# Antibody mutants against SsrA-binding protein

Target, bacterial SsrA-binding protein (residues unprefixed): MNVYAENKKALHEFEVQETLEAGIELLGIEVKSVRSHKISLVGSYIFPRHGEVWLVGATIAPYQPNNTPKDYEQTRERKILLRKQEIQYLIGKFSTKGLTLLPLRVYNKNNRIKLLIAVARKFKKHDKRERMKERETHRTVERTLKEI

Starting antibody Fv (heavy chain H: and light chain L:, each numbered sequentially): VH: EVQLQQSGPELVQPGASVKISCKTSGYNFRYLVMHWVKQSHGKSLEWIGGIFIVDGDISYKQSFKDKATLTVDKSSSTAYMELNSLTSEDSAVYYCATQPYAYWGQGTLVTVSA VL: DILLTQSPAILSVSPGERVSFSCRASQSVSHVLHWFQQRINGSPRLLIEYASKLESGIPSRFSGSGSGTDFTLTINSVESEDIADYYCQQTFSDPPTFGSGTKLEIK

Predicted structure:
């Protein structure tokens, strides 16, 4: 499984409500960098602007620094490739109080580089539910309940 | 903090099948990638395969394609691996792991005896 | 498949000594190499991600270096709790593969 980047912090700090699979508009030189795992999602987010949706704050390091154009920006914004209906859906979610749009993962699917986008809600004041060892207690509850 | 709890040890006869469970505590189970790893006695770790839980997409190491079957039950936050047609060479400890390998189950010992 | 060769198979050192573990890949894995500790009867524990990034909660006496085909895990002052097997793993290319392991013994 070719997973080029994962946003571990997002999965720990946010409750993911839904996801969308998207493409990323990459420069030719960036494709090779991404397939070499030279991409980081740390500190990145999804931002709508002018009717499009953008991956902001992701870093793609040069594959060959000595052959990289001088004006290449590693943290340049990159257009996210989605259907028109999906763009409108994300714009609506972005406007919803308490929701955040985040990249979760960059990976290979059918020889194409894909981005998994989350619509997520931040855990309130570092939710005890996330840290409770009593999530082991889910097994006790499951012993008394049917399949949930 | 993700915790992974695996099913208990299995003692089985050659030719049988076994299904190992990996129950995940916490939120976001549906959006994890779950990996399975084999460790034979005195040997290194060997990746078996992984499943993208969100859409059920699975990758297997070639040598395990006809040996292992990965499934998930999203309602119980549990991943499964079934091993078929067991032989003594399948005797090992089997692990589940995620994010991508920051969290590991405690392991499940499978012993295949004659 | 990318073969990871760890040497030596066994390291035997005194408490407080500096120790280094070697991992060599059969082809370049860039920086996409990770290090694990496994104590007796324990599960693997992630120490170092992407050659040199110390995982949260891991003592600072652990460090990693290298890129391409040659990688090193270092413990700068070995403690008795460090008795374990140590494995490298590459996730640069499918399938992910692990090294053969190095056993650390304390004299």
């Amino acid at each position: 499984m070719n997973v080029y980047a994962e946003n571990k912090k997002a999965l720990h700090e946010f409750e993911v409500q839904e996801t969308l699979e998207a493409g990323i508009e990459l420069l030719g030189i960036e494709v090779k960098s991404v397939r070499s795992h030279k991409i980081s999602l740390v500190g990145s987010y999804i931002f709508p602007r002018h009717g499009e949706v953008w991956l902001v704050g992701a870093t793609i390091a040069p594959y060959q620094p000595n052959n990289t154009p001088k004006d290449y920006e590693q943290t340049r914004e990159r257009k996210i490739l989605l259907r028109k209906q999906e763009i409108q859906y994300l714009i609506g979610k972005f406007s919803t109080k308490g929701l955040t749009l985040l990249p979760l993962r960059v990976y290979n699917k059918n020889n194409r580089i894909k981005l998994l986008i989350a619509v997520a809600r931040k855990f309130k004041k570092h939710d005890k539910r996330e840290r409770m060892k009593e999530r082991e207690t889910h097994r006790t509850v499951e012993r008394t309940l049917k399949e949930i | 903090e993700v915790q992974l709890q695996q099913s208990g040890p299995e003692l089985v006869q050659p030719g049988a099948s076994v299904k190992i469970s990996c129950k995940t505590s916490g939120y976001n189970f549906r959006y994890l990638v779950m990996h399975w790893v084999k460790q034979s006695h005195g040997k290194s770790l060997e990746w078996i395969g992984g499943i993208f839980i969100v859409d059920g997409d699975i990758s297997y190491k070639q040598s395990f394609k006809d040996k292992a079957t990965l499934t998930v039950d999203k309602s119980s936050s549990t991943a499964y691996m079934e091993l078929n047609s067991l032989t003594s060479e399948d005797s090992a400890v089997y692990y589940c792991a995620t994010q991508p390998y920051a969290y590991w189950g405690q392991g499940t010992l499978v012993t295949v005896s004659a | 498949d990318i073969l990871l060769t760890q040497s030596p198979a066994i390291l035997s050192v005194s408490p407080g000594e500096r120790v280094s573990f070697s991992c060599r890949a059969s082809q370049s894995v860039s920086h996409v190499l990770h290090w694990f500790q496994q104590r007796i009867n324990g599960s693997p524990r992630l120490l170092i991600e992407y050659a040199s990034k110390l995982e949260s909660g891991i003592p600072s006496r652990f460090s990693g270096s290298g890129s391409g085909t040659d990688f090193t895990l270092t413990i700068n002052s070995v403690e008795s709790e460090d008795i374990a097997d140590y494995y490298c793993q590459q996730t640069f290319s499918d399938p992910p593969t692990f090294g053969s392991g190095t056993k650390l013994e304390i004299k």

Nothing here rests on measurement; every structure and outcome is predicted.

## H:Q99L/H:P100E

In CDR-H3, H:Gln99 packs against Lys8 and hydrogen-bonds to His12, while H:Pro100 grazes Glu6 and Lys8. What happens to binding if both are replaced?

Predicted binding increases, and this becomes the best design so far. In a shifted pose, H:Leu99 packs against Lys8 and Leu11, plausibly suiting the helix's nonpolar surface. H:Glu100 gains a backbone hydrogen bond to Glu6, despite their like charges. Either replacement could be responsible.

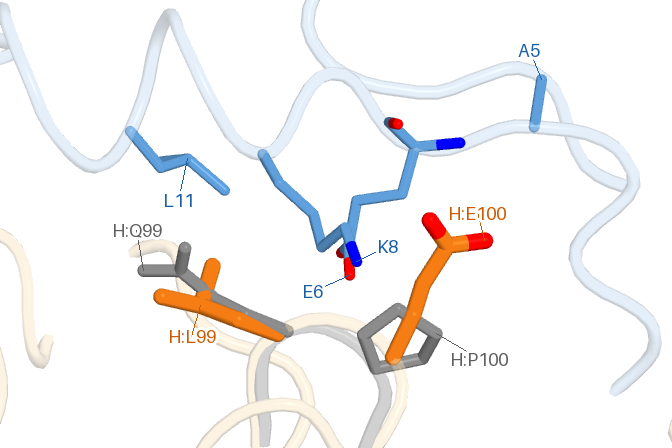
H:Q99L/H:P100E near Glu6, Lys8 and Leu11, with old side chains gray, new ones orange and target residues blue. These views use one predicted model apiece and draw its polar contacts as dashes; only those that persist from model to model count as bonds in the text.

## H:N28R/H:L99F/L:D94E

H:Asn28 (CDR-H1) hydrogen-bonds to the backbone of Leu11, Phe14 and Val16. H:Leu99 contacts Lys8 and Leu11, and L:Asp94 (CDR-L3) bonds to Met1's backbone. If only improvements are worth making, does this mutant qualify?

It doesn't; predicted binding drops sharply, and no reliable pose emerges. Arginine probably cannot reproduce asparagine's compact bonding network, though all three replacements add bulk.

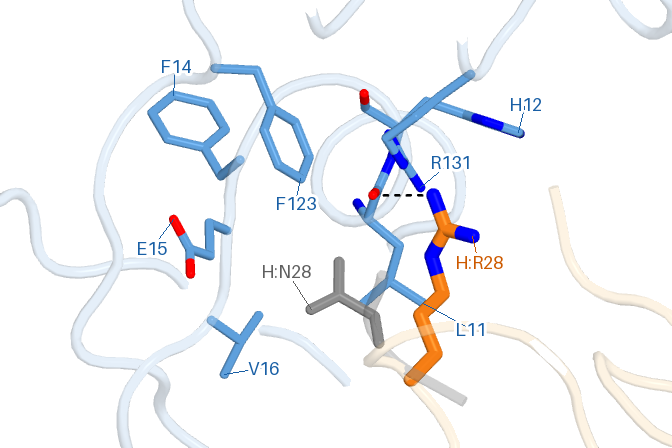
H:N28R beside Leu11, Phe14 and Val16.

## H:Y31L/H:G50K

H:Tyr31 (CDR-H1) rests on Val16 and Thr19 and hydrogen-bonds to Gln17's backbone. H:Gly50 (CDR-H2) just reaches Met1. Should this pair be prioritized?

No; predicted binding falls steeply, leaving the pose uncertain. Leucine lacks tyrosine's hydroxyl, and lysine may not fit the space glycine occupies.

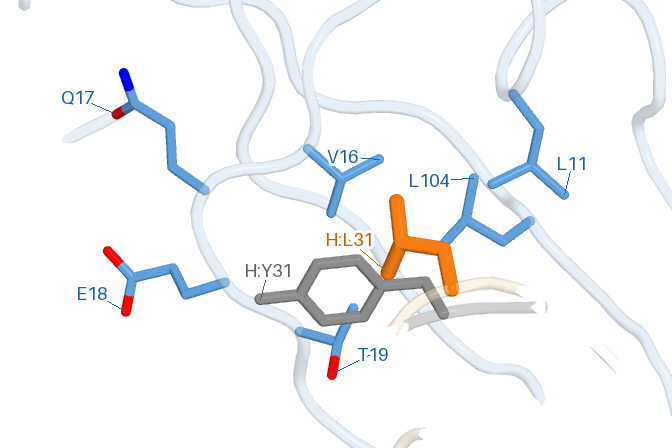
H:Y31L near Val16, Gln17 and Thr19.

## H:L32F/L:S30L/L:S56N

H:Leu32 (CDR-H1) brushes Leu11 and Arg105, L:Ser30 (CDR-L1) brushes Ser36 and Lys38, and L:Ser56 (CDR-L2) has no lasting contact. Which way, if any, would these replacements move binding?

Far downward, the prediction says, with no trustworthy pose. Such faint contacts don't explain it, though phenylalanine might distort CDR-H1.

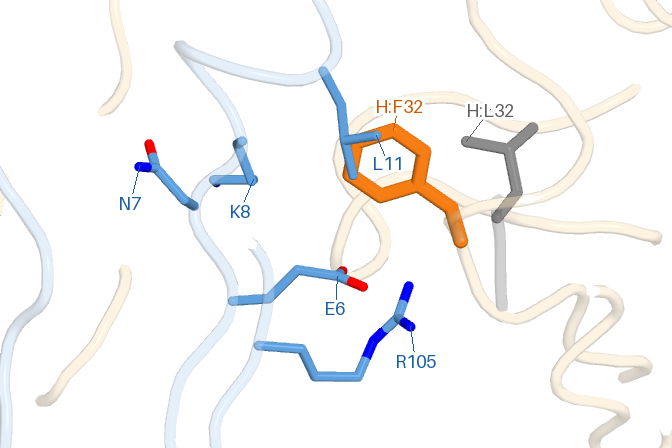
H:L32F near Leu11 and Arg105.

## H:F52I/L:F92Y

H:Phe52 (CDR-H2) packs against Met1, Val3, Arg105 and Tyr107, and L:Phe92 (CDR-L3) against Ser36. Would you expect this mutant to destabilise the complex?

Yes, the modelled complex is strongly destabilised. L:Tyr92 still meets Ser36, but H:Ile52 keeps only Met1. The pose shifts, and CDR-H1 loses its bonds to Val16 and Gln17. A broad ring is probably needed to span this patch.

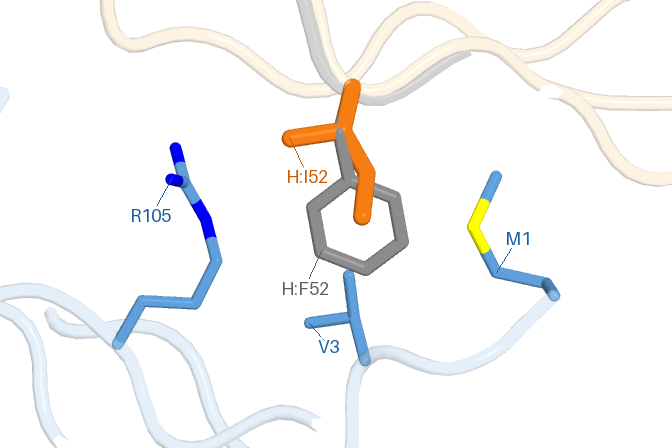
H:F52I near Met1, Val3 and Arg105.

## L:S30D/L:F92Y

L:Ser30 lies at the edge of Ser36 and Lys38, and L:Phe92 rests on Ser36. What do these replacements do to binding?

Predicted binding increases, giving a new best design so far. L:Asp30 forms a salt bridge with Lys38, a plausible source of the gain. L:Tyr92 keeps Ser36 and adds a backbone hydrogen bond to Asn2. Its presence here points to H:F52I as the previous mutant's problem.

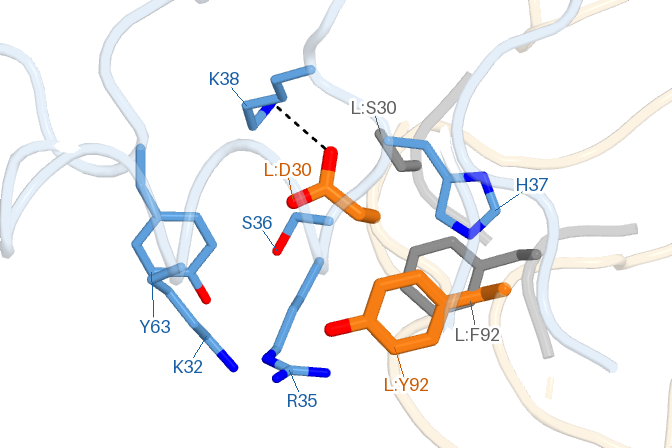
L:S30D/L:F92Y near Ser36, His37 and Lys38.

## H:D57L/L:D30L/L:Y50A

H:Asp57 (CDR-H2) has no stable contact, L:Asp30 pairs with Lys38, and L:Tyr50 (CDR-L2) packs against His37. On a budget reserved for better binders, does this mutant make the cut?

It doesn't; predicted binding plunges, and no dependable pose is found. Removing both a charge partner and a ring probably weakens the hold on the His37–Lys38 loop.

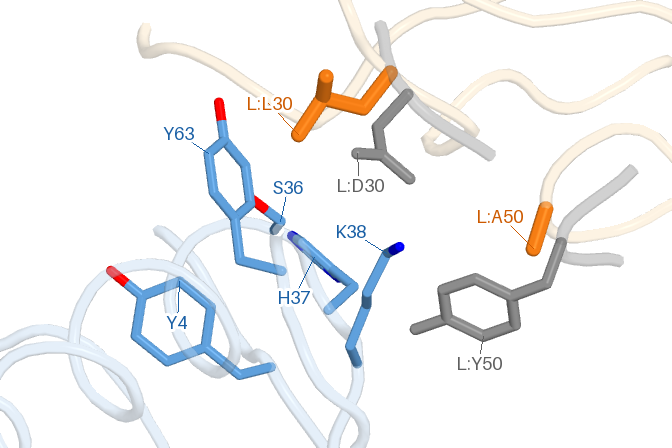
L:D30L/L:Y50A near His37 and Lys38.

## H:R30K/H:S59Y

H:Arg30 (CDR-H1) makes no persistent contact. H:Ser59 (CDR-H2) touches Met1 and hydrogen-bonds to its backbone. Does this pair deserve priority?

Not particularly; predicted binding is about unchanged, so neither replacement is kept. H:Lys30 also stays clear of the target. H:Tyr59 packs against Met1 without the hydrogen bond, perhaps an even trade.

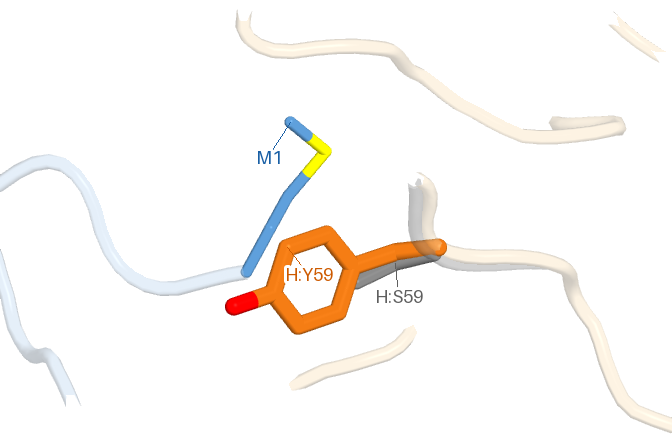
H:S59Y beside Met1.

## H:Y31M/L:D94Y

H:Tyr31 engages Val16, Gln17 and Thr19, with a backbone bond to Arg105, while L:Asp94 holds Met1. In what direction would this mutant move binding?

Steeply downward, by prediction. H:Met31 retains the packing and adds Leu11, and L:Tyr94 still bonds to Met1. However, the Gln17 bond disappears, the pose shifts, and H:Asn28 loses its bond to Leu11. Nonpolar packing seems a poor substitute for these hydrogen bonds.

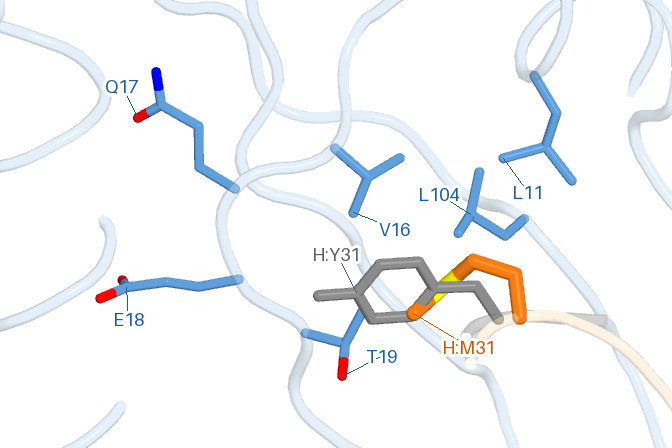
H:Y31M near Leu11, Val16, Gln17 and Thr19.

## H:Y31E/L:V32I/L:T91V

H:Tyr31 lies along the Val16–Thr19 strand. L:Val32 (CDR-L1) packs against His37, and L:Thr91 (CDR-L3) grazes Asn2 and His37. Would these replacements destabilise the complex?

Yes, markedly so in the model. L:Ile32 and L:Val91 remain near His37, though L:His31 loses contact with it. H:Glu31 packs against Val16, Thr19 and Leu104 but misses Gln17. Every mutant lacking H:Tyr31 fares badly, suggesting its ring and hydroxyl matter, although none changes it alone.

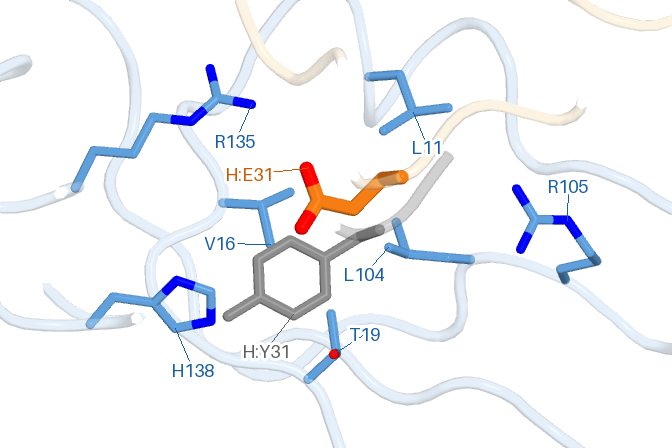
H:Y31E near Val16, Thr19 and Leu104.

## L:E49Q/L:D94N

Framework residue L:Glu49 forms a salt bridge with Lys8, and L:Asp94 packs against Met1 and bonds to its backbone. What happens when both become amides?

Predicted binding decreases greatly. L:Gln49 and L:Asn94 still hydrogen-bond to those partners, but the salt bridge and this packing on Met1 are gone. Charge probably matters beside Lys8, the chain's amino terminus, or both. Since glutamate at L:94 also appears in a much weaker mutant, length may count too.

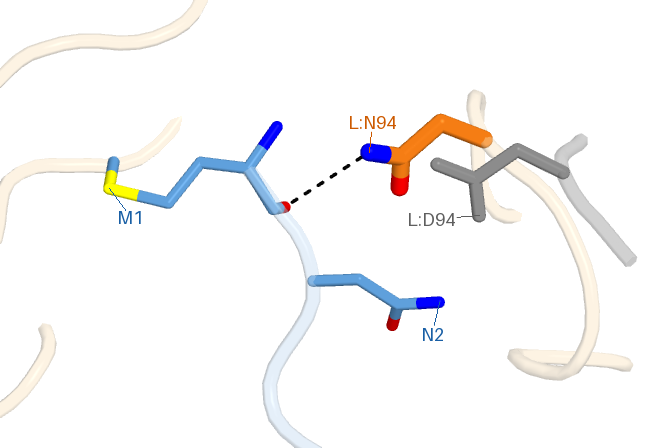
L:D94N near Met1 and Asn2.

## H:G26N/H:A102V/L:D30E

H:Gly26 (CDR-H1) skims Arg135, H:Ala102 (CDR-H3) skims Lys8, and L:Asp30 pairs with Lys38. Does this mutant qualify as an improvement?

It doesn't; predicted binding is essentially flat, and nothing carries forward. H:Asn26 finds no regular partner, and H:Val102 packs against Lys8. L:Glu30 trades Lys38 for a hydrogen bond and packing with Tyr63, so that salt bridge appears replaceable.

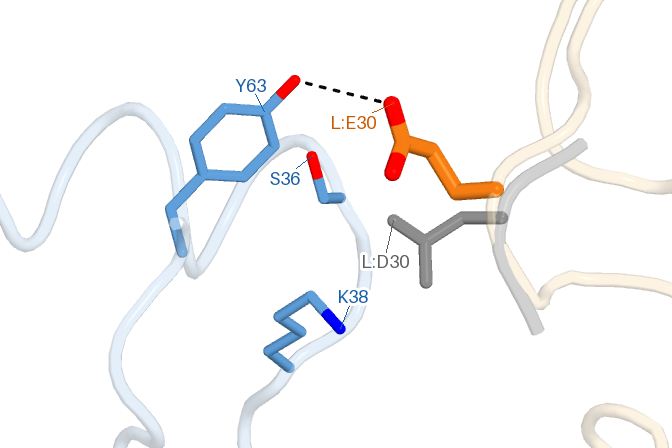
L:D30E near Lys38 and Tyr63.

## H:G26Y/H:Y27V/H:S59Y

H:Gly26 hardly reaches Arg135, its CDR-H1 neighbour H:Tyr27 packs against Phe123 and Arg131, and H:Ser59 bonds to Met1. Should this mutant be prioritized?

Yes; predicted binding rises, making it the best design so far. In a shifted pose, H:Tyr26 hydrogen-bonds to Leu11's backbone, H:Val27 packs against Glu15 and Phe123, and H:Tyr59 rests on Met1. H:Asp57 gains a salt bridge with Lys109. Because H:S59Y appeared earlier in a neutral mutant, the CDR-H1 pair is the likelier cause.

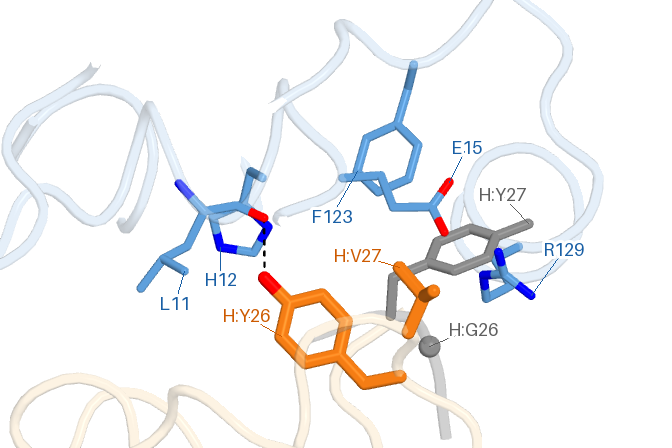
H:G26Y/H:Y27V near Leu11, Glu15 and Phe123.

## H:N28P/H:L32N/L:E55D

H:Asn28 bonds to the backbone of Leu11, Phe14 and Val16. H:Leu32 grazes Arg105, and L:Glu55 (CDR-L2) now has no consistent contact. Where would these replacements take binding?

Predicted binding goes far down, with no credible pose. Proline cannot supply asparagine's hydrogen bonds, and a polar residue at H:32 may further unsettle the loop.

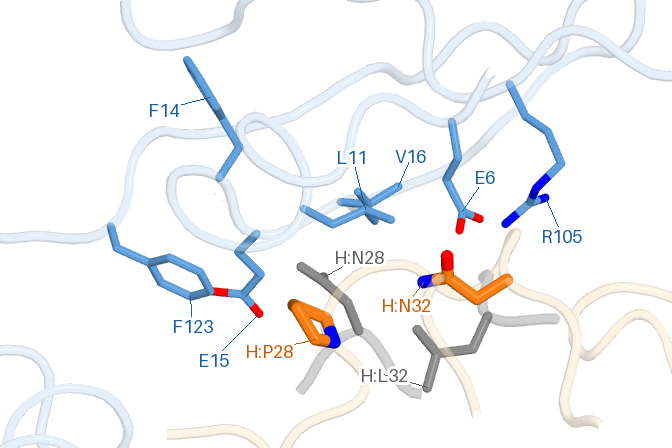
H:N28P/H:L32N near Leu11, Phe14, Val16 and Arg105.

## L:E55W/L:S56Y/L:Y92S

L:Glu55 lacks a regular partner, and L:Ser56 now touches Glu142. L:Tyr92 packs against Ser36 and bonds through its backbone to His37. Is the complex likely to be destabilised?

Yes, it is predicted to be less stable. L:Trp55 packs against Lys8, and H:Glu100 gains a salt bridge there, but L:Tyr56 loses Glu142 and L:Ser92 only brushes Asn2 and His37. The losses apparently outweigh the gains.

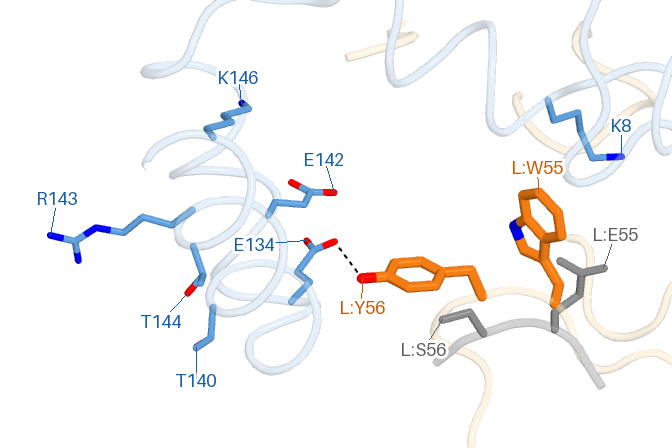
L:E55W/L:S56Y near Lys8 and Glu142.

## H:A102D/L:Y92T

H:Ala102 sits just within reach of Lys8, and L:Tyr92 engages Ser36 and His37. How does binding respond to this pair?

Predicted binding stays put, and the pair is not retained. H:Asp102 forms salt bridges with Lys8 and Arg135. L:Thr92 gives up the old contacts for a backbone bond to Asn2. The effects may cancel, or L:92 may simply not need a ring.

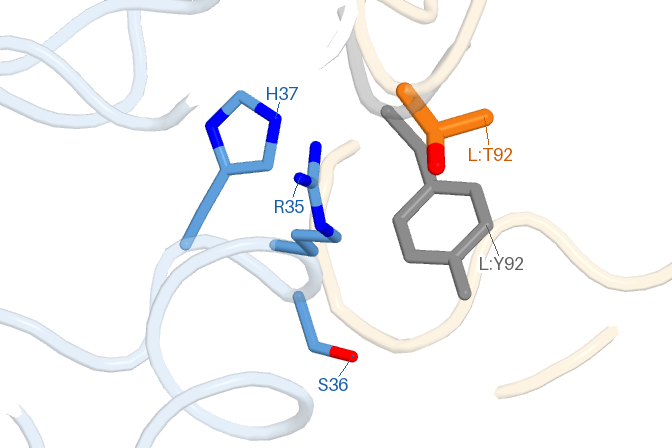
L:Y92T near Ser36 and His37.

## H:Y103L/L:E55D

H:Tyr103 (CDR-H3) packs against His12, while L:Glu55 has no fixed partner. Does this mutant earn a place among the improvements?

It doesn't; predicted binding barely moves, and the best design so far stands. H:Leu103 loses His12 and L:Asp55 only grazes Lys8, so the His12 contact looks dispensable. Tolerance of L:E55D also suggests that H:N28P or H:L32N caused the earlier steep drop.

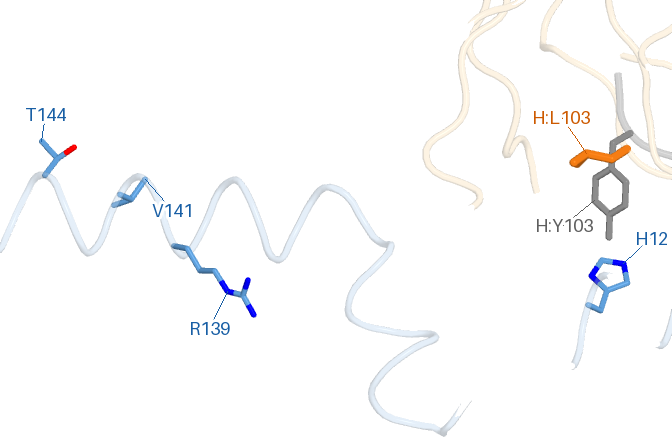
H:Y103L near His12.

## The best design overall

The best design carries H:G26Y/H:Y27V/H:S59Y/H:Q99L/H:P100E/L:S30D/L:F92Y. It is predicted to bind far better than the starting antibody, with a confidently modelled interface.

Its sequence: VH: EVQLQQSGPELVQPGASVKISCKTSYVNFRYLVMHWVKQSHGKSLEWIGGIFIVDGDIYYKQSFKDKATLTVDKSSSTAYMELNSLTSEDSAVYYCATLEYAYWGQGTLVTVSA VL: DILLTQSPAILSVSPGERVSFSCRASQSVDHVLHWFQQRINGSPRLLIEYASKLESGIPSRFSGSGSGTDFTLTINSVESEDIADYYCQQTYSDPPTFGSGTKLEIK

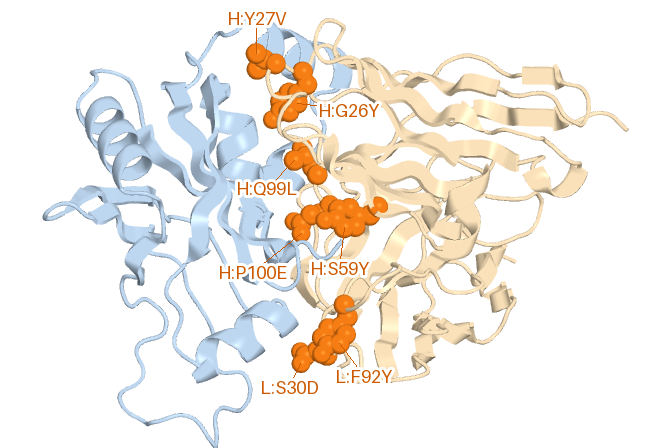
The final complex, with the target pale blue, the binder pale orange and side chains that differ from the start as orange spheres.

## What this target wants

The predictions favor hydrogen bonds to the exposed backbone from Leu11 to Gln17, supplied by H:Tyr26, H:Asn28 and H:Tyr31. They also favor an aromatic ring at H:52 across Met1, Val3, Arg105 and Tyr107, and leucine at H:99 against Lys8 and Leu11.

Acidic side chains suit the surrounding positive groups: L:Glu49 at Lys8, L:Asp30 at Lys38, H:Asp55 and H:Asp57 at Lys109, and L:Asp94 at the amino-terminal Met1. Packing around His37 also seems worth preserving, while H:30, H:59, H:102 and H:103 appear more forgiving.

Since every mutant combines replacements, individual roles remain inferences. With that caution, the predictions argue against replacing H:Asn28, H:Tyr31, H:Leu32 or H:Phe52, putting leucine at L:30, or giving up the acids at L:49 and L:94.